# Reading a nanobody interface on a TetR family regulator

The starting design is a nanobody that rests against helices of its target, a putative TetR family transcriptional regulator.

Target: MADTSTLGRPRSFDEALVLDQVTALFWRQGYAATSMSDIVEATGVHKPSLYRTFGTKEELFATVLRRYLDVRLDAFARFIESAGTGVEAVQYFLDLFEDNVVEGAGRDGCLLVMASNELHGTAPGFENFGSQSRGALRAALSILVERVQPDGESSDELVASRSTLLLTCLQGLQVISRSGDLAEIRRHIDAVRDLVDTWR

Starting binder: QVQLQESGGGLVQPGGSLRLSCAASGSTRSIFETGWYRQDPGKGRELVALIRANGSTKYAGSVKGRFTISRDNAKNTVYLEMSSLKPEDTAVYYCNAATLRPGFEVAEFWGQGTQVTVSS

Predicted structure:
């Protein structure tokens, strides 16, 4: 028997949990293929409550994308506190990437990449999300890339170029990880490691 | 995918010492940060100390100088050495490990907690 709250204003669901569930659903089957009825089924939250809290499907998806990006920027900032210096800091990040792909969780790819491909990088409520998210992720990566030369000898232009290249590689790896076999995925990761090693 | 097991809690008198242990198993290479948190009855959890993959540490002001966090990588174990214990240190102590998943997602894992009681 479904647990329902009493009538009136009480909140009958955890918004963060619902957003996590909806994120997983959009990640698995994409924006266009996901109906509000699918969301009801996945979350157990009735349509009127979803509309009241999150708005239209389009507005909910924009909220999901913004949350997805914000969570990842916060996570990376926390990781940076642990990463150290030199090319080894970037290699450590690549090691974590590989571990998660090998163990399965990393095979899901990136919702921002998938949504950008499906929706041409924009949605109502998060206009130009493709361009905006890439900019934010590149800026976050530049903090790590600056540490490659701990004496500060890298120019702003070199840091920007390497950060852009690294983001490109990571997003390509996220695409490949959805479908490649493990040996193939590792070959691509190793190519990125070899490139990063040249930055010494 | 990470499991944490705390041990070392117990009853001690004020001024005494304890050593808490947090043994990690599973996908432990992905852990970039391990910490100890504590929770008084009726309150939220608060950070006590953490240690990062690069070896740096952070302490709550109330325990700085009295508690030391350390790591033994061979045993996948993080320790909290507690000295000069006060009644205010009485709490359930939880171990927390943070991992970074692909796509920059942090996943956190918690132990079941170990009771520390400081009472005369």
């Amino acid at each position: 028997m479904a647990d329902t709250s009493t009538l009136g204003r009480p909140r009958s669901f955890d918004e963060a949990l619902v957003l996590d569930q909806v994120t997983a659903l959009f990640w698995r089957q994409g924006y266009a293929a996901t109906s509000m009825s699918d969301i009801v089924e996945a979350t157990g939250v009735h349509k009127p409550s979803l509309y009241r809290t999150f708005g239209t499907k389009e507005e909910l998806f924009a909220t999901v994308l913004r949350r997805y990006l914000d969570v990842r920027l916060d996570a990376f900032a926390r990781f940076i506190e642990s990463a150290g210096t030199g090319v080894e800091a970037v290699q450590y990040f690549l090691d974590l990437f590989e571990d998660n792909v090998v163990e399965g969780a990393g095979r899901d790819g990136c919702l921002l990449v998938m949504a950008s491909n499906e929706l041409h990088g924009t949605a109502p409520g998060f206009e130009n999300f493709g361009s905006q998210s890439r900019g934010a992720l590149r800026a976050a990566l530049s903090i790590l890339v600056e540490r490659v030369q701990p004496d500060g000898e890298s120019s702003d232009e070199l840091v920007a170029s390497r950060s852009t290249l690294l983001l490109t590689c990571l997003q390509g790896l996220q695409v490949i990880s959805r479908s490649g076999d493990l040996a193939e995925i590792r070959r691509h990761i190793d190519a990125v490691r070899d490139l990063v090693d040249t930055w010494r | 995918q990470v499991q944490l097991q705390e041990s070392g809690g117990g009853l001690v008198q004020p001024g005494g010492s304890l050593r808490l242990s947090c043994a990690a198993s599973g996908s432990t290479r992905s852990i970039f940060e391990t910490g100890w948190y504590r929770q008084d009855p009726g309150k939220g959890r608060e950070l006590v100390a953490l240690i990062r993959a690069n070896g740096s540490t952070k302490y709550a002001g109330s325990v700085k100088g009295r508690f030391t966090i350390s790591r033994d990588n061979a045993k996948n174990t993080v320790y909290l050495e507690m000295s000069s214990l006060k009644p205010e240190d009485t709490a359930v102590y939880y171990c927390n490990a943070a991992t970074l998943r692909p796509g920059f997602e942090v996943a956190e894992f918690w132990g079941q907690g170990t009771q520390v009681t400081v009472s005369s």

Numbering is sequential along each chain. Structures and outcomes alike are computed, with no experiment to confirm them.

In CDR3, binder L100, P102 and F104 cover a hydrophobic patch that includes target F76, F79, F93, L96 and F97. CDR2 meets target E81 and S82. Binder R29 forms a salt bridge with target D99, E105 with target R72, and E33 and E108 with target R78. Each design is compared with the parent, the best design so far.

## Design 1

Q: What does R to K at position 52 do in CDR2?

A: The calculation is indifferent, and the parent stays. Arginine lies against target E81 and S82, while lysine keeps the S82 contact and forms a salt bridge with E81. Either positive side chain seems to suit this acidic neighbor.

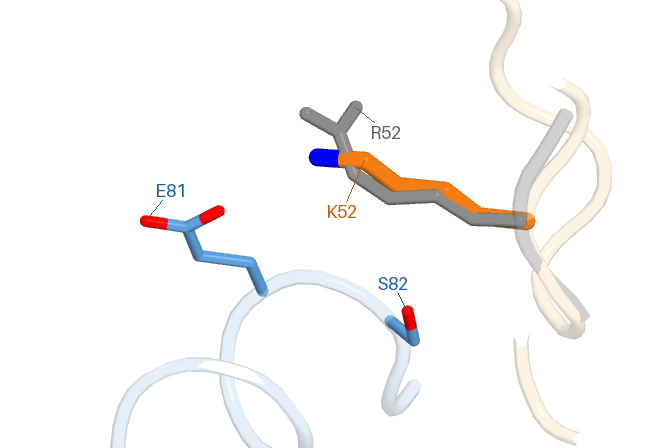
R to K at position 52 beside target E81 and S82, with old side chains gray, new ones orange and target residues blue. In every panel, a dashed line is a polar contact in that particular model; the description keeps to bonds found in a majority of the models.

## Design 2

Q: Suppose CDR3 takes L to F at position 100, P to G at 102 and G to P at 103?

A: The calculation favors this design, which becomes the parent. The pose shifts. Binder F100 keeps leucine's contacts with target F79 and L96 and adds R78 and S82. G102 withdraws, while P103 covers target F93, L96 and F97. The rings plausibly fit this nonpolar surface better, though no mutation is tested alone.

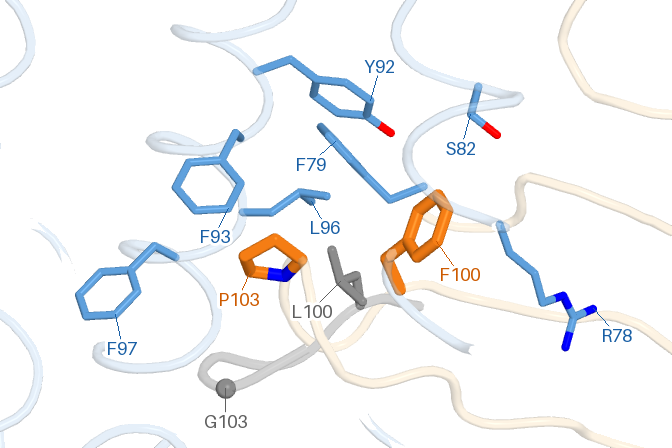
The mutations at 100 and 103 near target F79, F93, L96 and F97.

## Design 3

Q: How about N to R at position 54 in CDR2?

A: The calculation shows no real preference, so the parent remains. Asparagine grazes target E81, and arginine rests on S82 without pairing with that nearby acid.

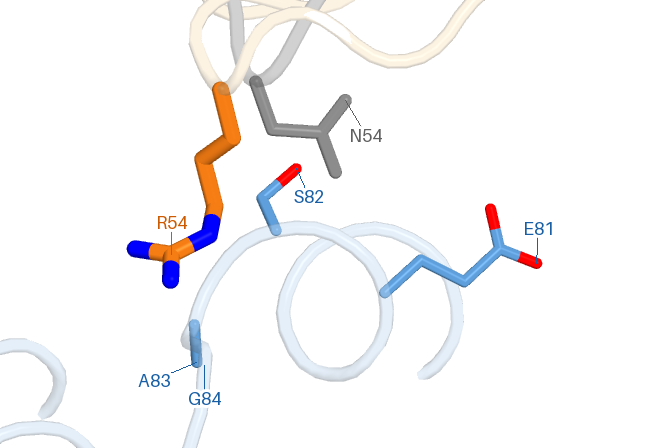
N to R at position 54 near target E81 and S82.

## Design 4

Q: What follows from R to H at position 52, P to I at 103 and E to L at 105?

A: The set is strongly disfavored by the calculation. Histidine, usually uncharged, loses the salt bridge to target E81. I103 reaches target L170 and Q174 but leaves L96, and L105 makes little contact. In the shifted pose, binder F100 leaves target R78 and S82, so several losses may contribute.

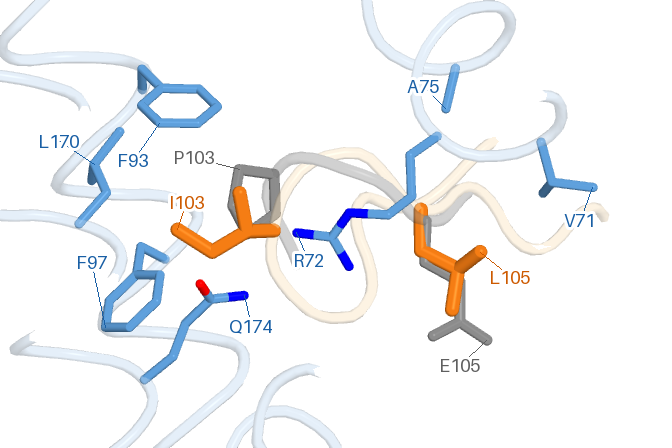
The mutations at 103 and 105 near target A75, F93 and L170, with the old binder overlaid on the new pose.

## Design 5

Q: And R to Y at position 101 in CDR3?

A: The calculation disfavors it. Both residues hydrogen-bond to target N100 through their backbone, so the ring adds no contact. Binder R52 loses its salt bridge to target E81, but the contacts do not show why.

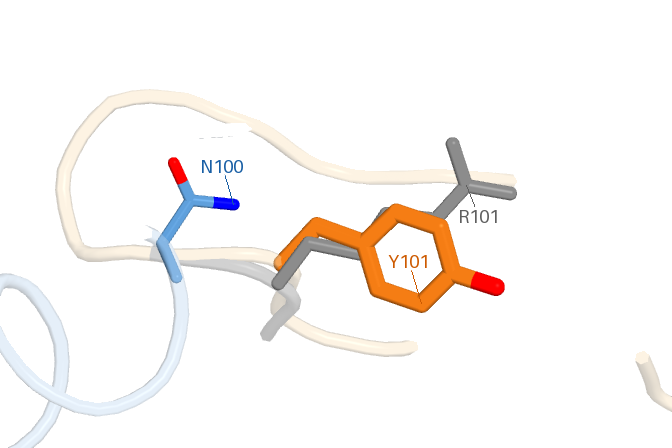
R to Y at position 101 beside target N100.

## Design 6

Q: What about S to R at position 30, R to K at 52 and R to Q at 101?

A: Favored by the calculation, this becomes the new parent. In CDR1, serine has no lasting contact, whereas R30 forms salt bridges with target D99 and E103. K52 and Q101 preserve their predecessors' bonds, though binder E108 loses target R78. The new charge pairing is a plausible cause, but it is not isolated.

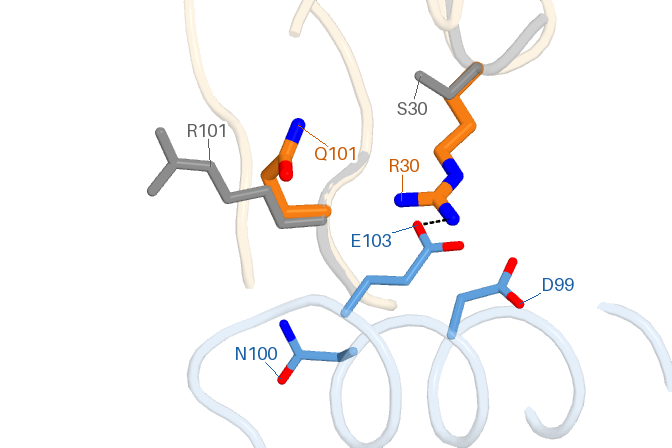
The mutations at 30 and 101 near target D99, N100 and E103.

## Design 7

Q: Now consider E to R at position 33, F to S at 100 and G to Y at 102. What happens?

A: The calculation strongly disfavors them. The binder adopts a different pose, with R33 pairing with target D99 instead of R78, S100 bonding to target N100, and Y102 lying on target T23 and A24. Losing both an acid and a hydrophobic ring probably undermines the original seating.

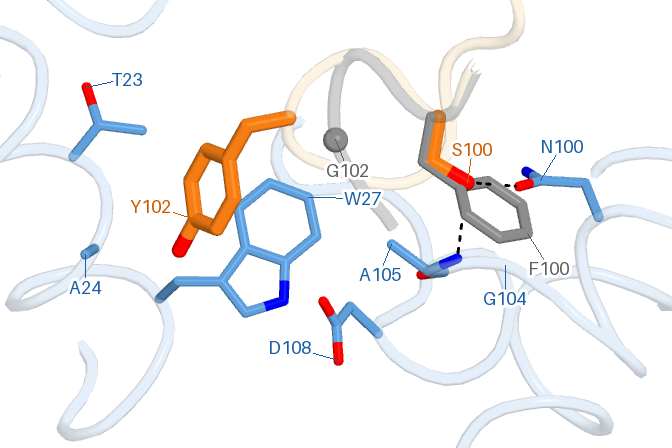
The mutations at 100 and 102 near target T23, A24 and N100, with the old binder overlaid on the new pose.

## Design 8

Q: How does CDR3 respond to Q to R at position 101, G to A at 102 and P to F at 103?

A: This design is heavily disfavored by the calculation. R101 loses the backbone bond to target N100, and A102 makes only glancing contact. F103 trades target L96 for L170 and Q174. As in design 4, the pose shifts and binder F100 leaves target R78 and S82, perhaps because the loop changes shape.

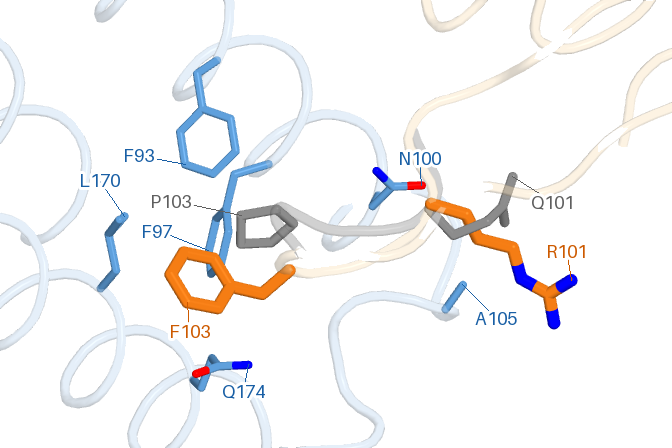
The mutations at 101 and 103 near target F93, N100 and L170, with the old binder overlaid on the new pose.

## Design 9

Q: What if CDR3 carries F to L at position 100, Q to R at 101 and E to G at 105?

A: The calculation disfavors the combination. L100 retains much of the ring's packing, exchanging target S82 for Y92. Positions 101 and 105 both lose hydrogen bonds to target N100, and binder R30 loses its salt bridge to D99. These polar losses may explain the result.

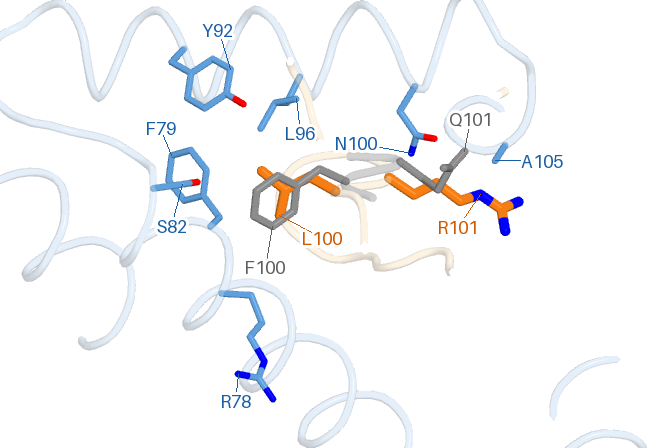
The mutations at 100 and 101 near target F79, L96 and N100.

## Design 10

Q: Where do R to E at position 29, K to R at 52 and P to L at 103 lead?

A: The calculation rates this about level with the parent, which stays. Position 29 makes little contact either way, and R52 touches target E81 without a salt bridge. L103 keeps proline's hydrophobic partners and adds target L170, plus backbone bonds to L96 and N100. Gains and losses may cancel, but proline is evidently replaceable here.

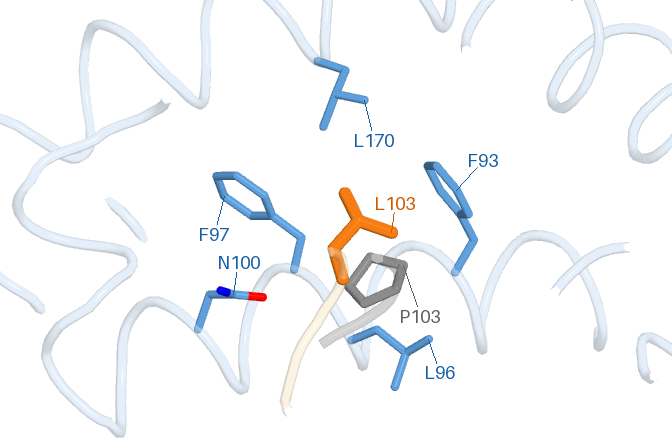
P to L at position 103 among target F93, L96, F97 and L170.

## Design 11

Q: What comes of R to Y at position 30, F to R at 32 and P to V at 103?

A: They are strongly disfavored by the calculation. Y30 gains packing and hydrogen bonds but gives up salt bridges to target D99 and E103. V103 loses target F97. In CDR1, R32 puts a positive charge beside target R78, and binder E33 loses its bridge there, suggesting repulsion as one cause.

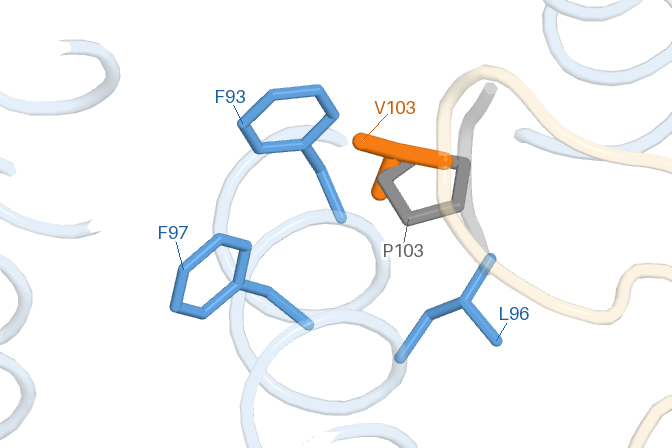
P to V at position 103 near target F93, L96 and F97.

## Design 12

Q: Take F to D at position 32, F to H at 104 and E to L at 105. What results?

A: The calculation heavily disfavors this design. No reliable pose emerges, so the new contacts are unknown. In the parent, F32 lies on target R78, F104 on R72, F76, F93 and L170, and E105 bonds to N100. Making both rings polar plausibly removes important packing.

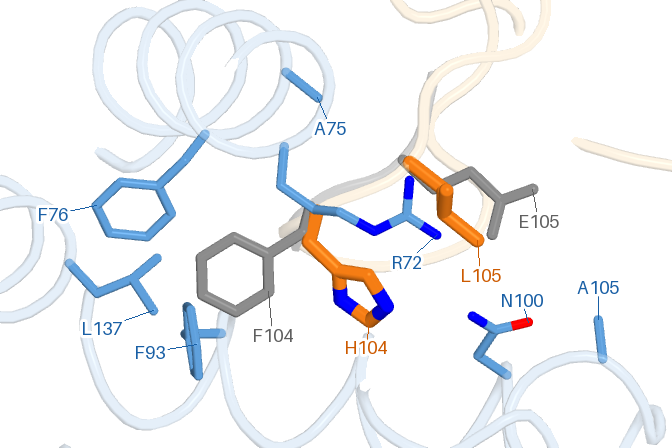
The mutations at 104 and 105 with target R72, F76, F93 and N100.

## Design 13

Q: What does G to D at position 102 do by itself?

A: It is disfavored by the calculation. Glycine only brushes the target, while aspartate hydrogen-bonds to target N100. However, binder Q101 and E105 lose their bonds to that residue, and P103 leaves target F97 for F76 and F79. The new bond seems to come at its neighbors' expense.

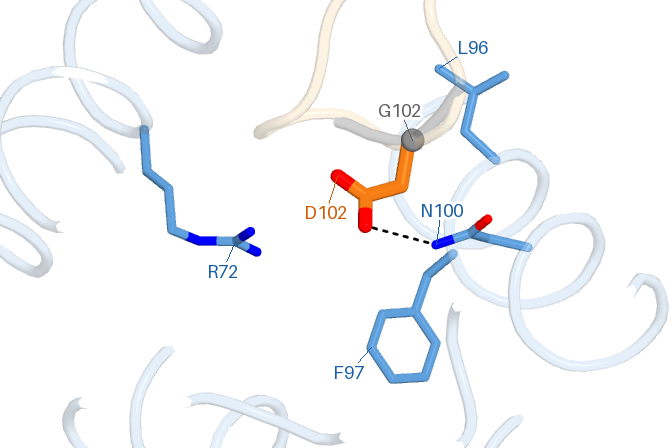
G to D at position 102 near target L96, F97 and N100.

## Design 14

Q: And T to Q at position 99 in CDR3?

A: The calculation favors it, and it is carried forward. Neither side chain holds a contact with the target, yet binder E108 regains its salt bridge to target R78. An indirect effect on the loop is possible, though the contacts do not establish one.

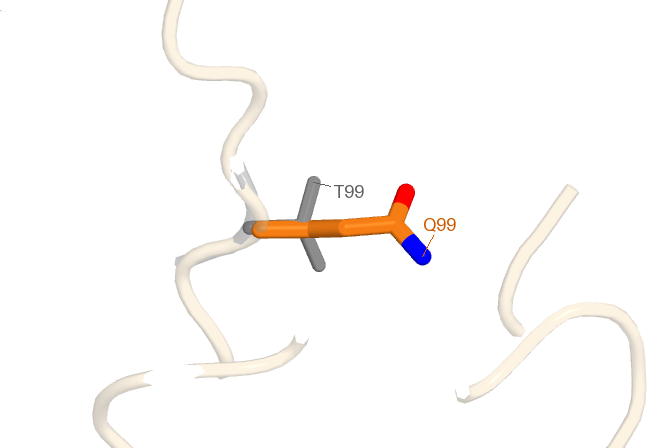
T to Q at position 99, with no target residue near enough to draw.

## Design 15

Q: What happens with R to S at position 29, F to L at 100 and P to N at 103?

A: The calculation strongly disfavors the set. The pose shifts, and S29 lacks the salt bridges that arginine makes to target D99 and E103 in this parent. L100 keeps only target F79 and L96. Polar N103 abandons the hydrophobic patch, bonding through its backbone to target R72. Charge pairing and packing probably both suffer.

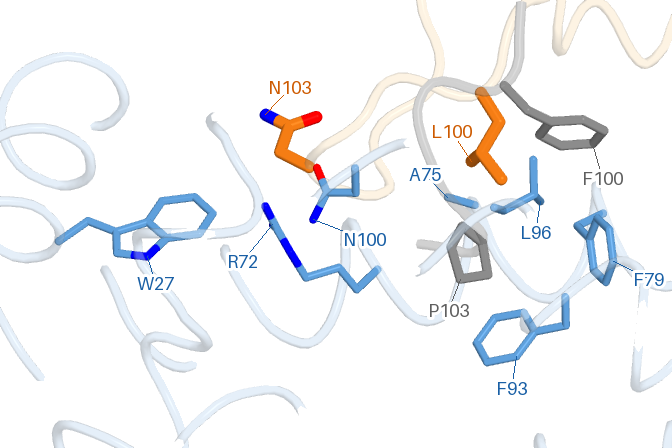
The mutations at 100 and 103 near target R72, F79 and L96.

## Design 16

Q: How do F to Y at position 100, P to V at 103 and E to R at 108 fare?

A: They are heavily disfavored by the calculation. The complex is too uncertain to assign contacts. The mutations add a hydroxyl to the ring on target F79, replace the proline on F97, and reverse a charge paired with R78. Any of these could contribute.

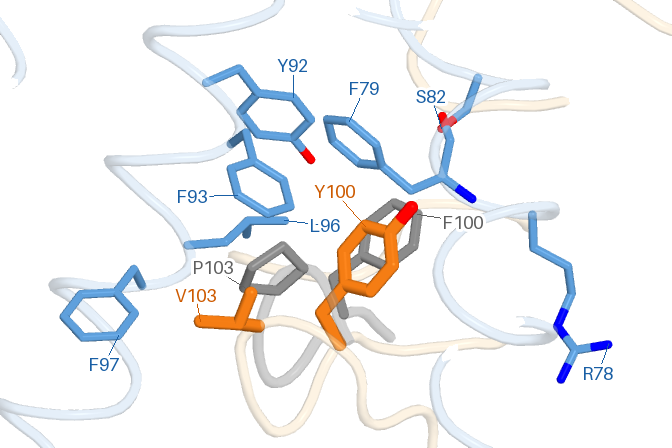
The mutations at 100 and 103 with target F79, F93, L96 and F97.

## What this target wants

The best overall is design 14, which accumulates the mutations of designs 2, 6 and 14. The calculation strongly favors it over the start and is confident in its interface.

Final binder: QVQLQESGGGLVQPGGSLRLSCAASGSTRRIFETGWYRQDPGKGRELVALIKANGSTKYAGSVKGRFTISRDNAKNTVYLEMSSLKPEDTAVYYCNAAQFQGPFEVAEFWGQGTQVTVSS

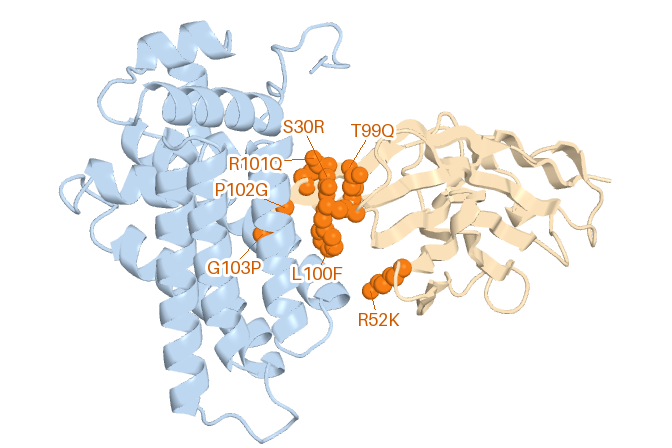
The final complex, with the target pale blue, the binder pale orange and mutated side chains as orange spheres.

The predictions favor a hydrophobic CDR3 core: F100 on target F79 and L96, P103 on F93, L96 and F97, and F104 on F76 and F93. Leucine at 103 is tolerated in one combination. Glycine at 102 and glutamine at 99 are preferred despite little or no contact, while Q101 and E105 hydrogen-bond to target N100.

Around that core, they favor complementary charges: arginines at 29 and 30 facing target D99 and E103, lysine or arginine at 52 facing E81, and glutamates at 33 and 108 facing R78, with F32 alongside.

They disfavor tyrosine at 101 and aspartate at 102. Designs with polar replacements in the core or positive charge near target R78 also fare poorly, although that evidence comes from combined mutations.